Mutations in a minibinder against RNA polymerase III subunit RPC9

The target was DNA-directed RNA polymerase III subunit RPC9 from Leotiomycetes.

Target sequence: MKILEAQSATLTNFEVYTHLKDVQTKHRTGGRRPGNLDNVMKELIQYLEEAPSPLAQKPCPYKEDTIRNLLEQLRPYDLTKAEILMIINHRPTSMENLNIIIEELELRFPDENEQWAIIDIVKEVLGAQDAEEMKQAMADNTEIAKKDEQKRQEDEKRRYDAMMMDE

Starting binder: SDEEIEERLLKYVRILISSNSPEVQIEAFKKIVELLEEYFGPDEDFSPAKQAIKEAKKLANNPYLLKHFLVNHILTIIIKFEQ

The predicted pose of the binder on its target:
Amino acid sequence: MKILEAQSATLTNFEVYTHLKDVQTKHRTGGRRPGNLDNVMKELIQYLEEAPSPLAQKPCPYKEDTIRNLLEQLRPYDLTKAEILMIINHRPTSMENLNIIIEELELRFPDENEQWAIIDIVKEVLGAQDAEEMKQAMADNTEIAKKDEQKRQEDEKRRYDAMMMDE
Amino acid sequence: SDEEIEERLLKYVRILISSNSPEVQIEAFKKIVELLEEYFGPDEDFSPAKQAIKEAKKLANNPYLLKHFLVNHILTIIIKFEQ
Repeated sequence: MKILEAQSATLTNFEVYTHLKDVQTKHRTGGRRPGNLDNVMKELIQYLEEAPSPLAQKPCPYKEDTIRNLLEQLRPYDLTKAEILMIINHRPTSMENLNIIIEELELRFPDENEQWAIIDIVKEVLGAQDAEEMKQAMADNTEIAKKDEQKRQEDEKRRYDAMMMDE
Repeated sequence: SDEEIEERLLKYVRILISSNSPEVQIEAFKKIVELLEEYFGPDEDFSPAKQAIKEAKKLANNPYLLKHFLVNHILTIIIKFEQ
């Protein structure tokens, strides 16, 4: 990924989130030593999982192929590496937000159709759910997950007297 | 102690996440960077985090964008230096 090659100190939120979820899975299965800052990172992960974070969309459109596709479609616009990173992380779906990310947007792209084309690419590739839609989708999924988790916990209680692994 | 630093980090991270004030977000981030410097020590390079404070001031008119920017930097620091 060309963005990561240029910014050794900064990762996309998608890469960070993916890494941390992998660490959480390995931590539960005993795959690695716990980090000293686990509670701090847990709090930050929760932030990334909630609206209005673009990663909170349901279903989440971010995948490795998604980022590559975005870069392919944005190539004609010759955006800086910092601008591309900001677009990946923040998903600017309004002209106001695009204007914040791209300095001197009207000077760089005097044809307003190009400005809207960038927004349309972002919406198509990174999703277009607004904060209200994300909150509703999350609420719907939480109710289903609560019912499913209650059923699983009841089954696990019946098996609780089975041998428990020490450690 | 490392436990005291972690608890103070958690405090400022919660302030950063819950605030809609750009001034509060930037001040919390500065405190987080100071604590991370204390936690990881002088051998690690914190110049990117200090540059991020300068860039953060340019984003002060959009607290949501600023919050995402600051959270990304905190996580990147922790992941990179905890190796």

All structures and binding effects described here were computed, and none was measured.

1. The first step combined H73N and L75M in binder helix 4, where H73 grazed target T10 and L75 lay against target V16, L20, L44 and L48. The modelled interaction held about level, so the starting design remained the baseline. N73 hydrogen-bonded to target S8, and the similarly nonpolar methionine kept leucine's partners.

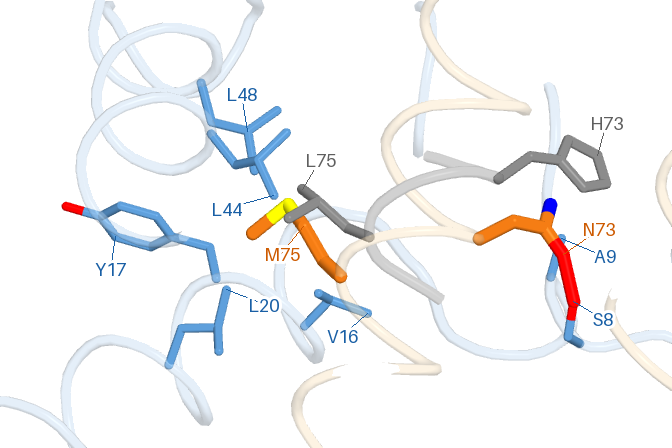
L75M and H73N near target S8, V16, L20, L44 and L48, with old side chains gray, new ones orange and target residues blue. Throughout, dashed lines are the polar contacts of just the one model drawn; only those that persist from model to model count as bonds in the text.

2. L75V shortened the same leucine, while K58E changed a helix 3 residue without steady target contact. Predicted strength hardly moved, and neither mutation was kept. V75 lost target L48 but retained the other three partners, suggesting that this hydrophobic patch tolerated a smaller side chain.

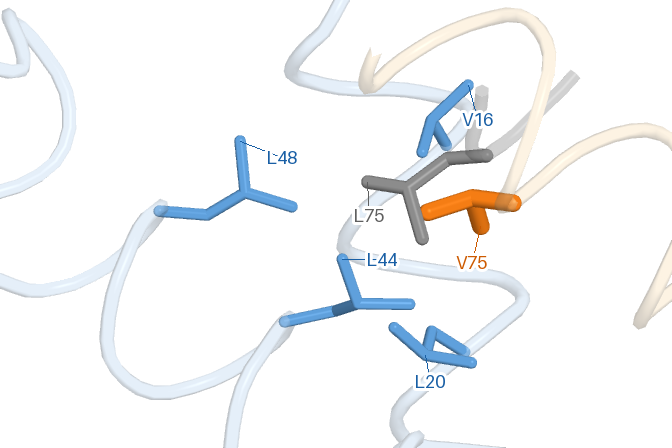
L75V with target V16, L20, L44 and L48.

3. In helix 4, L65K replaced a leucine touching target M86, H90 and I100, and I77L altered a residue outside the interface. The modelled interaction weakened, and the baseline stood. K65 retained only H90, probably because a charged side chain suited the nonpolar M86 and I100 poorly.

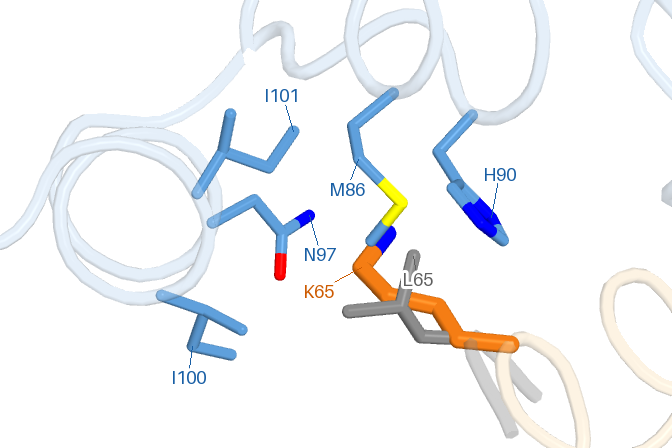
L65K with target M86, H90 and I100.

4. L10E replaced a helix 1 leucine resting on target N39, V40 and E43, while L75F put a ring into the patch around target L44. The pair weakened the modelled interaction and was dropped. E10 hydrogen-bonded to N39 but lost its other partners, whereas F75 added target I45. Repulsion from E43 was a plausible cause, although the ring's bulk could have contributed.

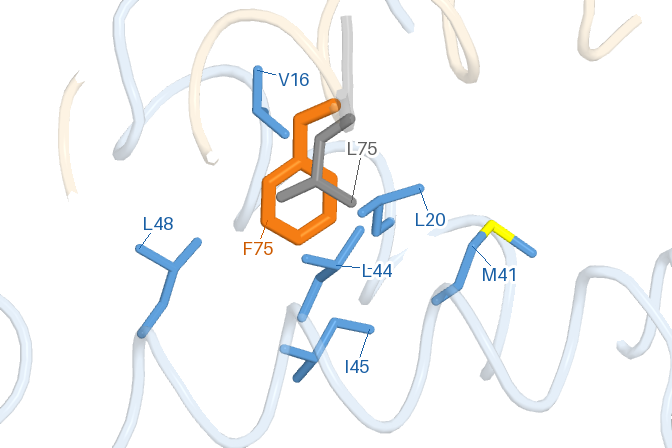
L75F with target V16, L20, L44, I45 and L48.

5. L65K returned with L9I, N61K and F69Y. Binder L9 had brushed target L37 and V40, F69 had brushed target M86 and H90, and N61 had no steady partner. The modelled interaction became much weaker, and nothing was kept. I9 settled on V40, but K65 only grazed H90, and K61 and Y69 made no lasting contact. Lost packing at position 65 probably explained part of the decline.

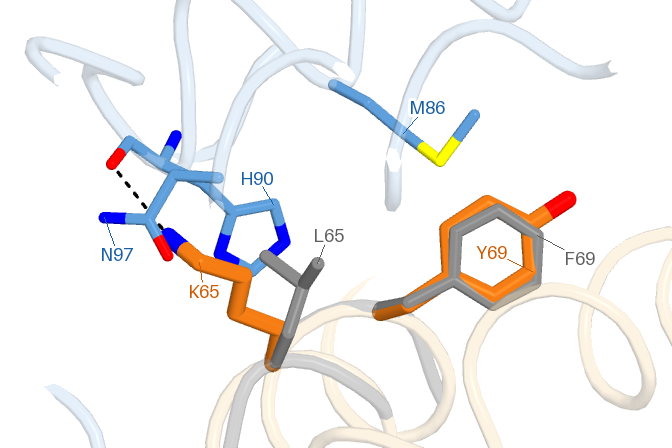
L65K and F69Y near target M86, H90 and N97, with the old binder laid onto the new pose.

6. A60K changed a helix 3 residue lacking steady contact, and I79V shortened a helix 4 residue touching target V16, H19 and L20. A weaker modelled interaction left the baseline in place. V79 exchanged V16 for target L11, and binder V13 lost target E43, but these shifts did not single out either mutation.

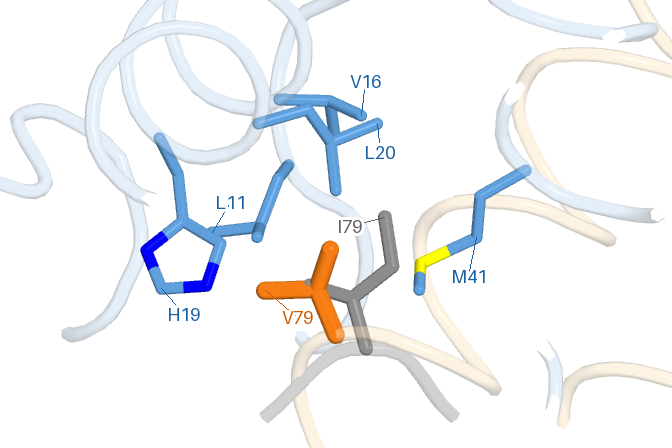
I79V with target L11, V16, H19 and L20.

7. P48K replaced a helix 3 proline that grazed target A9, and L65I reshaped the leucine on target M86, H90 and I100. The modelled interaction grew stronger, making this variant the baseline. I65 traded M86 for target N97, K48 brushed target S8, and binder K58 gained a salt bridge to target E103. Either isoleucine's fit or a steadier helix without proline could have helped.

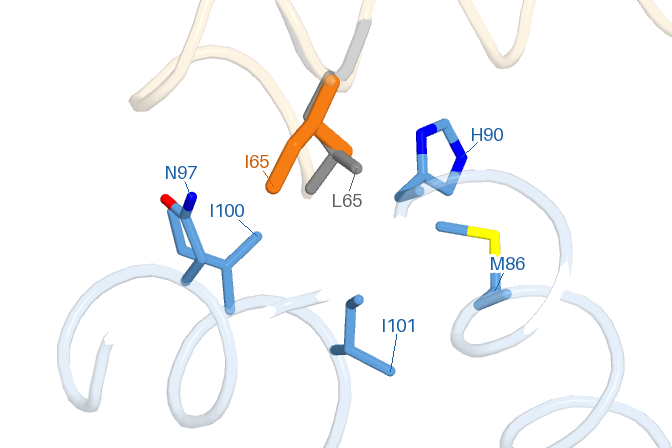
L65I with target M86, H90, N97 and I100.

8. E7K and I17L both fell in helix 1, where E7 had no steady partner and I17 leaned on target Y47. Predicted strength was essentially unchanged, and the pair was set aside. K7 stayed out of contact, while L17 kept Y47 and added target E43 without evident benefit.

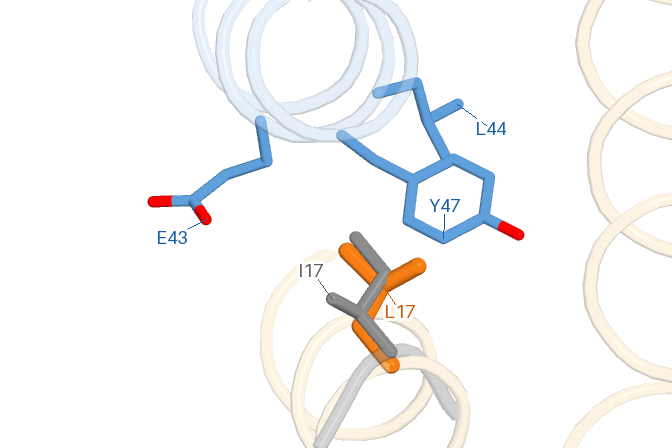
I17L with target E43, L44 and Y47.

9. This step combined D2S, L9M, K58R and F69D. D2 had grazed target N36, and L9 target L37 and V40; K58 had paired with target E103, and F69 had rested on target M86. The modelled interaction strengthened, and all four entered the baseline. M9 sat more firmly on L37 and V40, while R58 exchanged the salt bridge for hydrogen bonds to the backbone of target I100 and I101. Binder Y64 also gained a hydrogen bond to target Y47. These gains plausibly outweighed the faded contacts at S2 and D69, though no mutation was isolated.

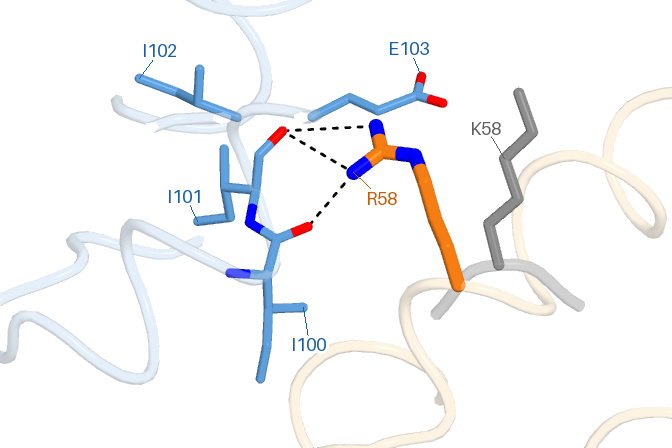
K58R with target I100, I101, I102 and E103.

10. I65D put an acid where isoleucine met target H90, N97 and I100, and E82K reversed a charge beside target N36. The modelled interaction was far weaker, and both were discarded. D65 hydrogen-bonded to H90 but lost the other partners, while K82 moved to target M41. As with lysine, charge at position 65 appeared to cost nonpolar packing.

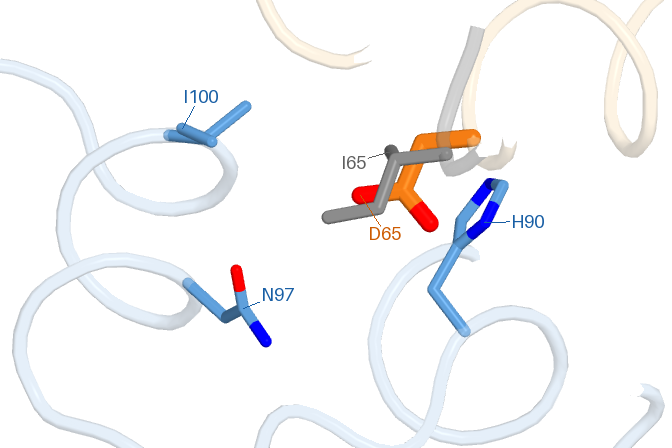
I65D with target H90, N97 and I100.

11. E6D, I17V, I65V and I78V each shortened a side chain. E6 had touched target L37 and V40 and hydrogen-bonded to the backbone of target D38, N39 and V40. The isoleucines had met target Y47, the I100 region, and L37 and M41, respectively. The modelled interaction stayed about as strong, so the baseline remained. D6 preserved the backbone bonds to N39 and V40, and each valine kept nonpolar contacts, V65 with I100 alone. Conserved chemistry probably explained the tolerance.

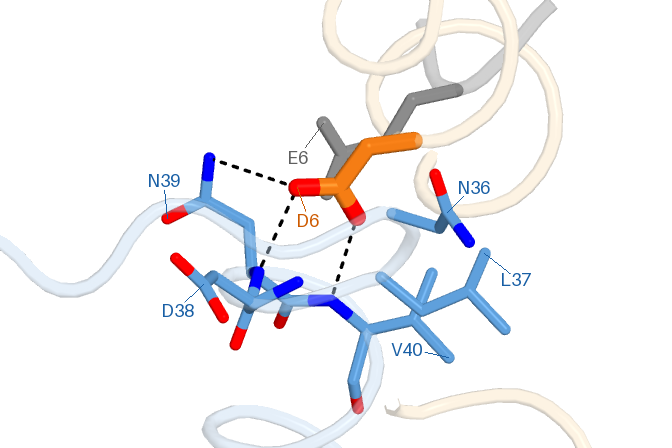
E6D with target N36, L37, D38, N39 and V40.

12. E6F removed that backbone-bonding acid, and M9S replaced the methionine on target L37 and V40. The modelled interaction weakened sharply, and the variant was dropped. It could not be placed reliably on the target, so its contacts were unknown. Losing a polar anchor and nonpolar bulk together may have loosened binder helix 1.

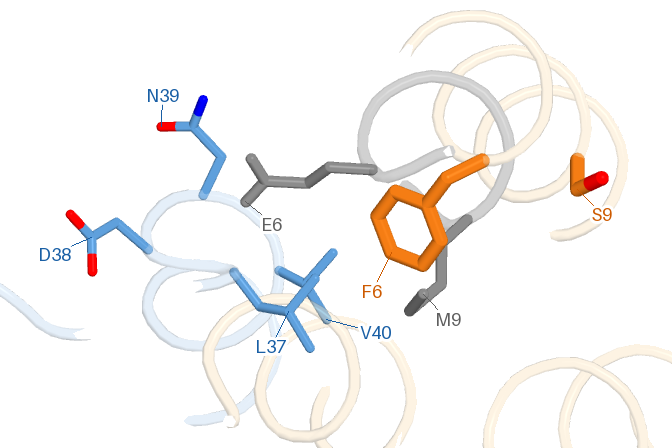
E6F and M9S near target L37, D38, N39 and V40, with the variant laid onto the earlier design's pose.

13. E6R reversed the same acid's charge. It came with H68E in helix 4, where histidine had touched target Y47, S53 and H90 and hydrogen-bonded to target N13, Y47 and the N89 backbone. Predicted binding weakened, and neither was retained. R6 touched target N36 and L37, and E68 only H90. Both positions lost their hydrogen bonds, so either could have been responsible.

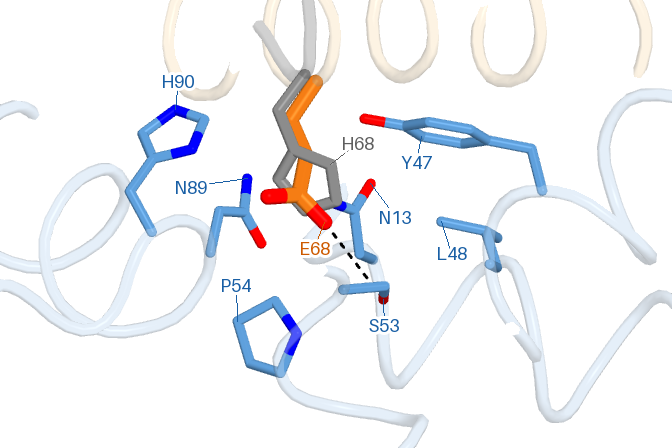
H68E with target N13, Y47, S53, N89 and H90.

14. R14Y replaced the helix 1 arginine salt-bridged to target E43. Y64D replaced a helix 4 tyrosine that lay on target Y47 and P52 and hydrogen-bonded to Y47 and the target S53 backbone. The modelled interaction came out weaker, leaving the baseline unchanged. Y14 merely grazed E43 and D64 kept only P52, and both losses probably mattered, though they were not separated.

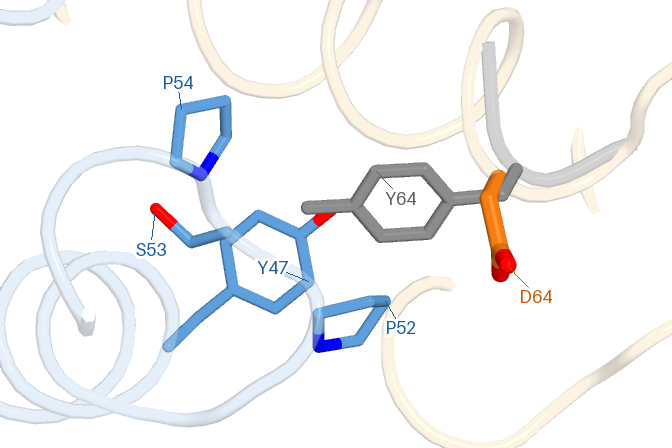
Y64D with target Y47, P52, S53 and P54.

15. N72T altered a helix 4 asparagine hydrogen-bonded to target N13 and the L11 backbone, and L75I altered the leucine on target V16, L44 and L48. This weakened the modelled interaction and was not adopted. I75 kept those partners, but T72 lost the backbone bond and binder V71 lost target L44. Given the earlier tolerance at position 75, the missing bond seemed the likelier cause.

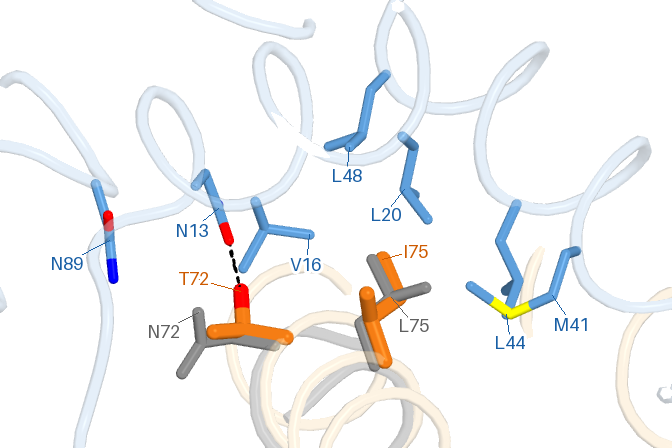
L75I and N72T with target N13, V16, L44 and L48.

16. N61K changed a helix 3 residue now touching target I100, and I79V again shortened the residue on target V16, H19 and L20. A stronger modelled interaction made this the new baseline. Both positions kept their partners, and binder I65 added target I101. Each mutation had appeared in a variant predicted to be weaker, and the contacts did not clearly explain the difference.

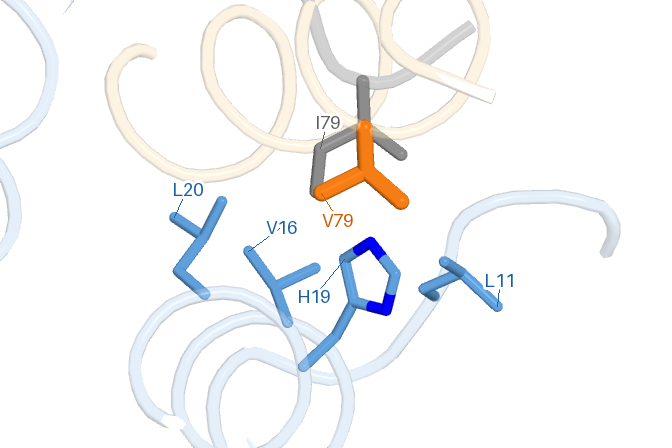
I79V beside target L11, V16, H19 and L20.

17. I17L revisited the residue on target Y47, and D69Y replaced an aspartate that brushed target M86 and H90. Little changed in predicted strength, and the baseline was kept. L17 added target E43 and L44 and Y69 settled on M86, while binder V13 lost E43, perhaps offsetting those gains.

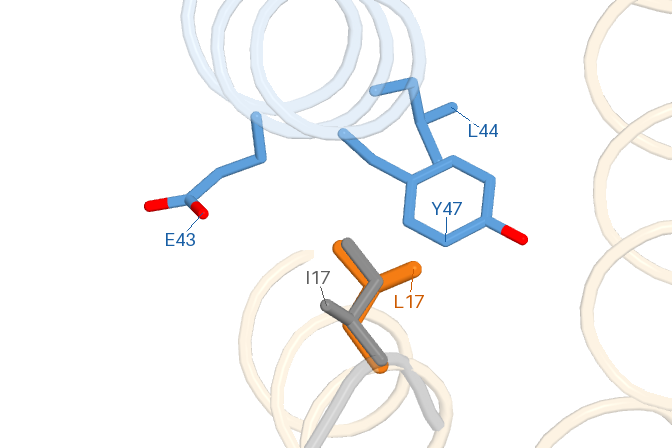
I17L beside target E43, L44 and Y47.

The best design came from step 16 and carried D2S, L9M, P48K, K58R, N61K, L65I, F69D and I79V. Its modelled interaction was much stronger than the starting design's, and its interface was predicted with confidence.

Final binder: SSEEIEERMLKYVRILISSNSPEVQIEAFKKIVELLEEYFGPDEDFSKAKQAIKEAKRLAKNPYILKHDLVNHILTIIVKFEQ

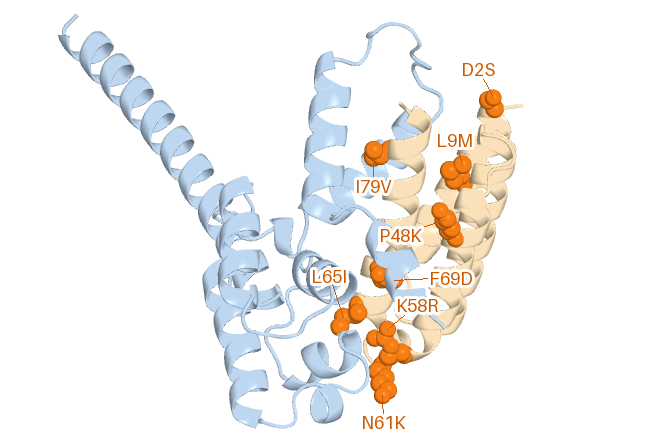
The final complex, with the target pale blue, the binder pale orange and side chains that differ from the start as orange spheres.

The predictions favored nonpolar binder side chains at positions 9, 10 and 13 against target L37, V40 and L44, at 75 and 79 around target V16, and at 65 against target I100. They also favored specific polar partners: an acid at position 6 for the target backbone around N39, R14 for target E43, R58 for the target I100 backbone, Y64 and H68 for target Y47, and N72 for target N13 and the L11 backbone. Modest changes among nonpolar side chains were often tolerated. Charge at position 65 was the clearest thing to avoid, followed by losing the acid at 6. Charge at 10 and disrupted polar contacts at 14, 64, 68 or 72 also accompanied weaker predicted binding, although every mutation was tested alongside others.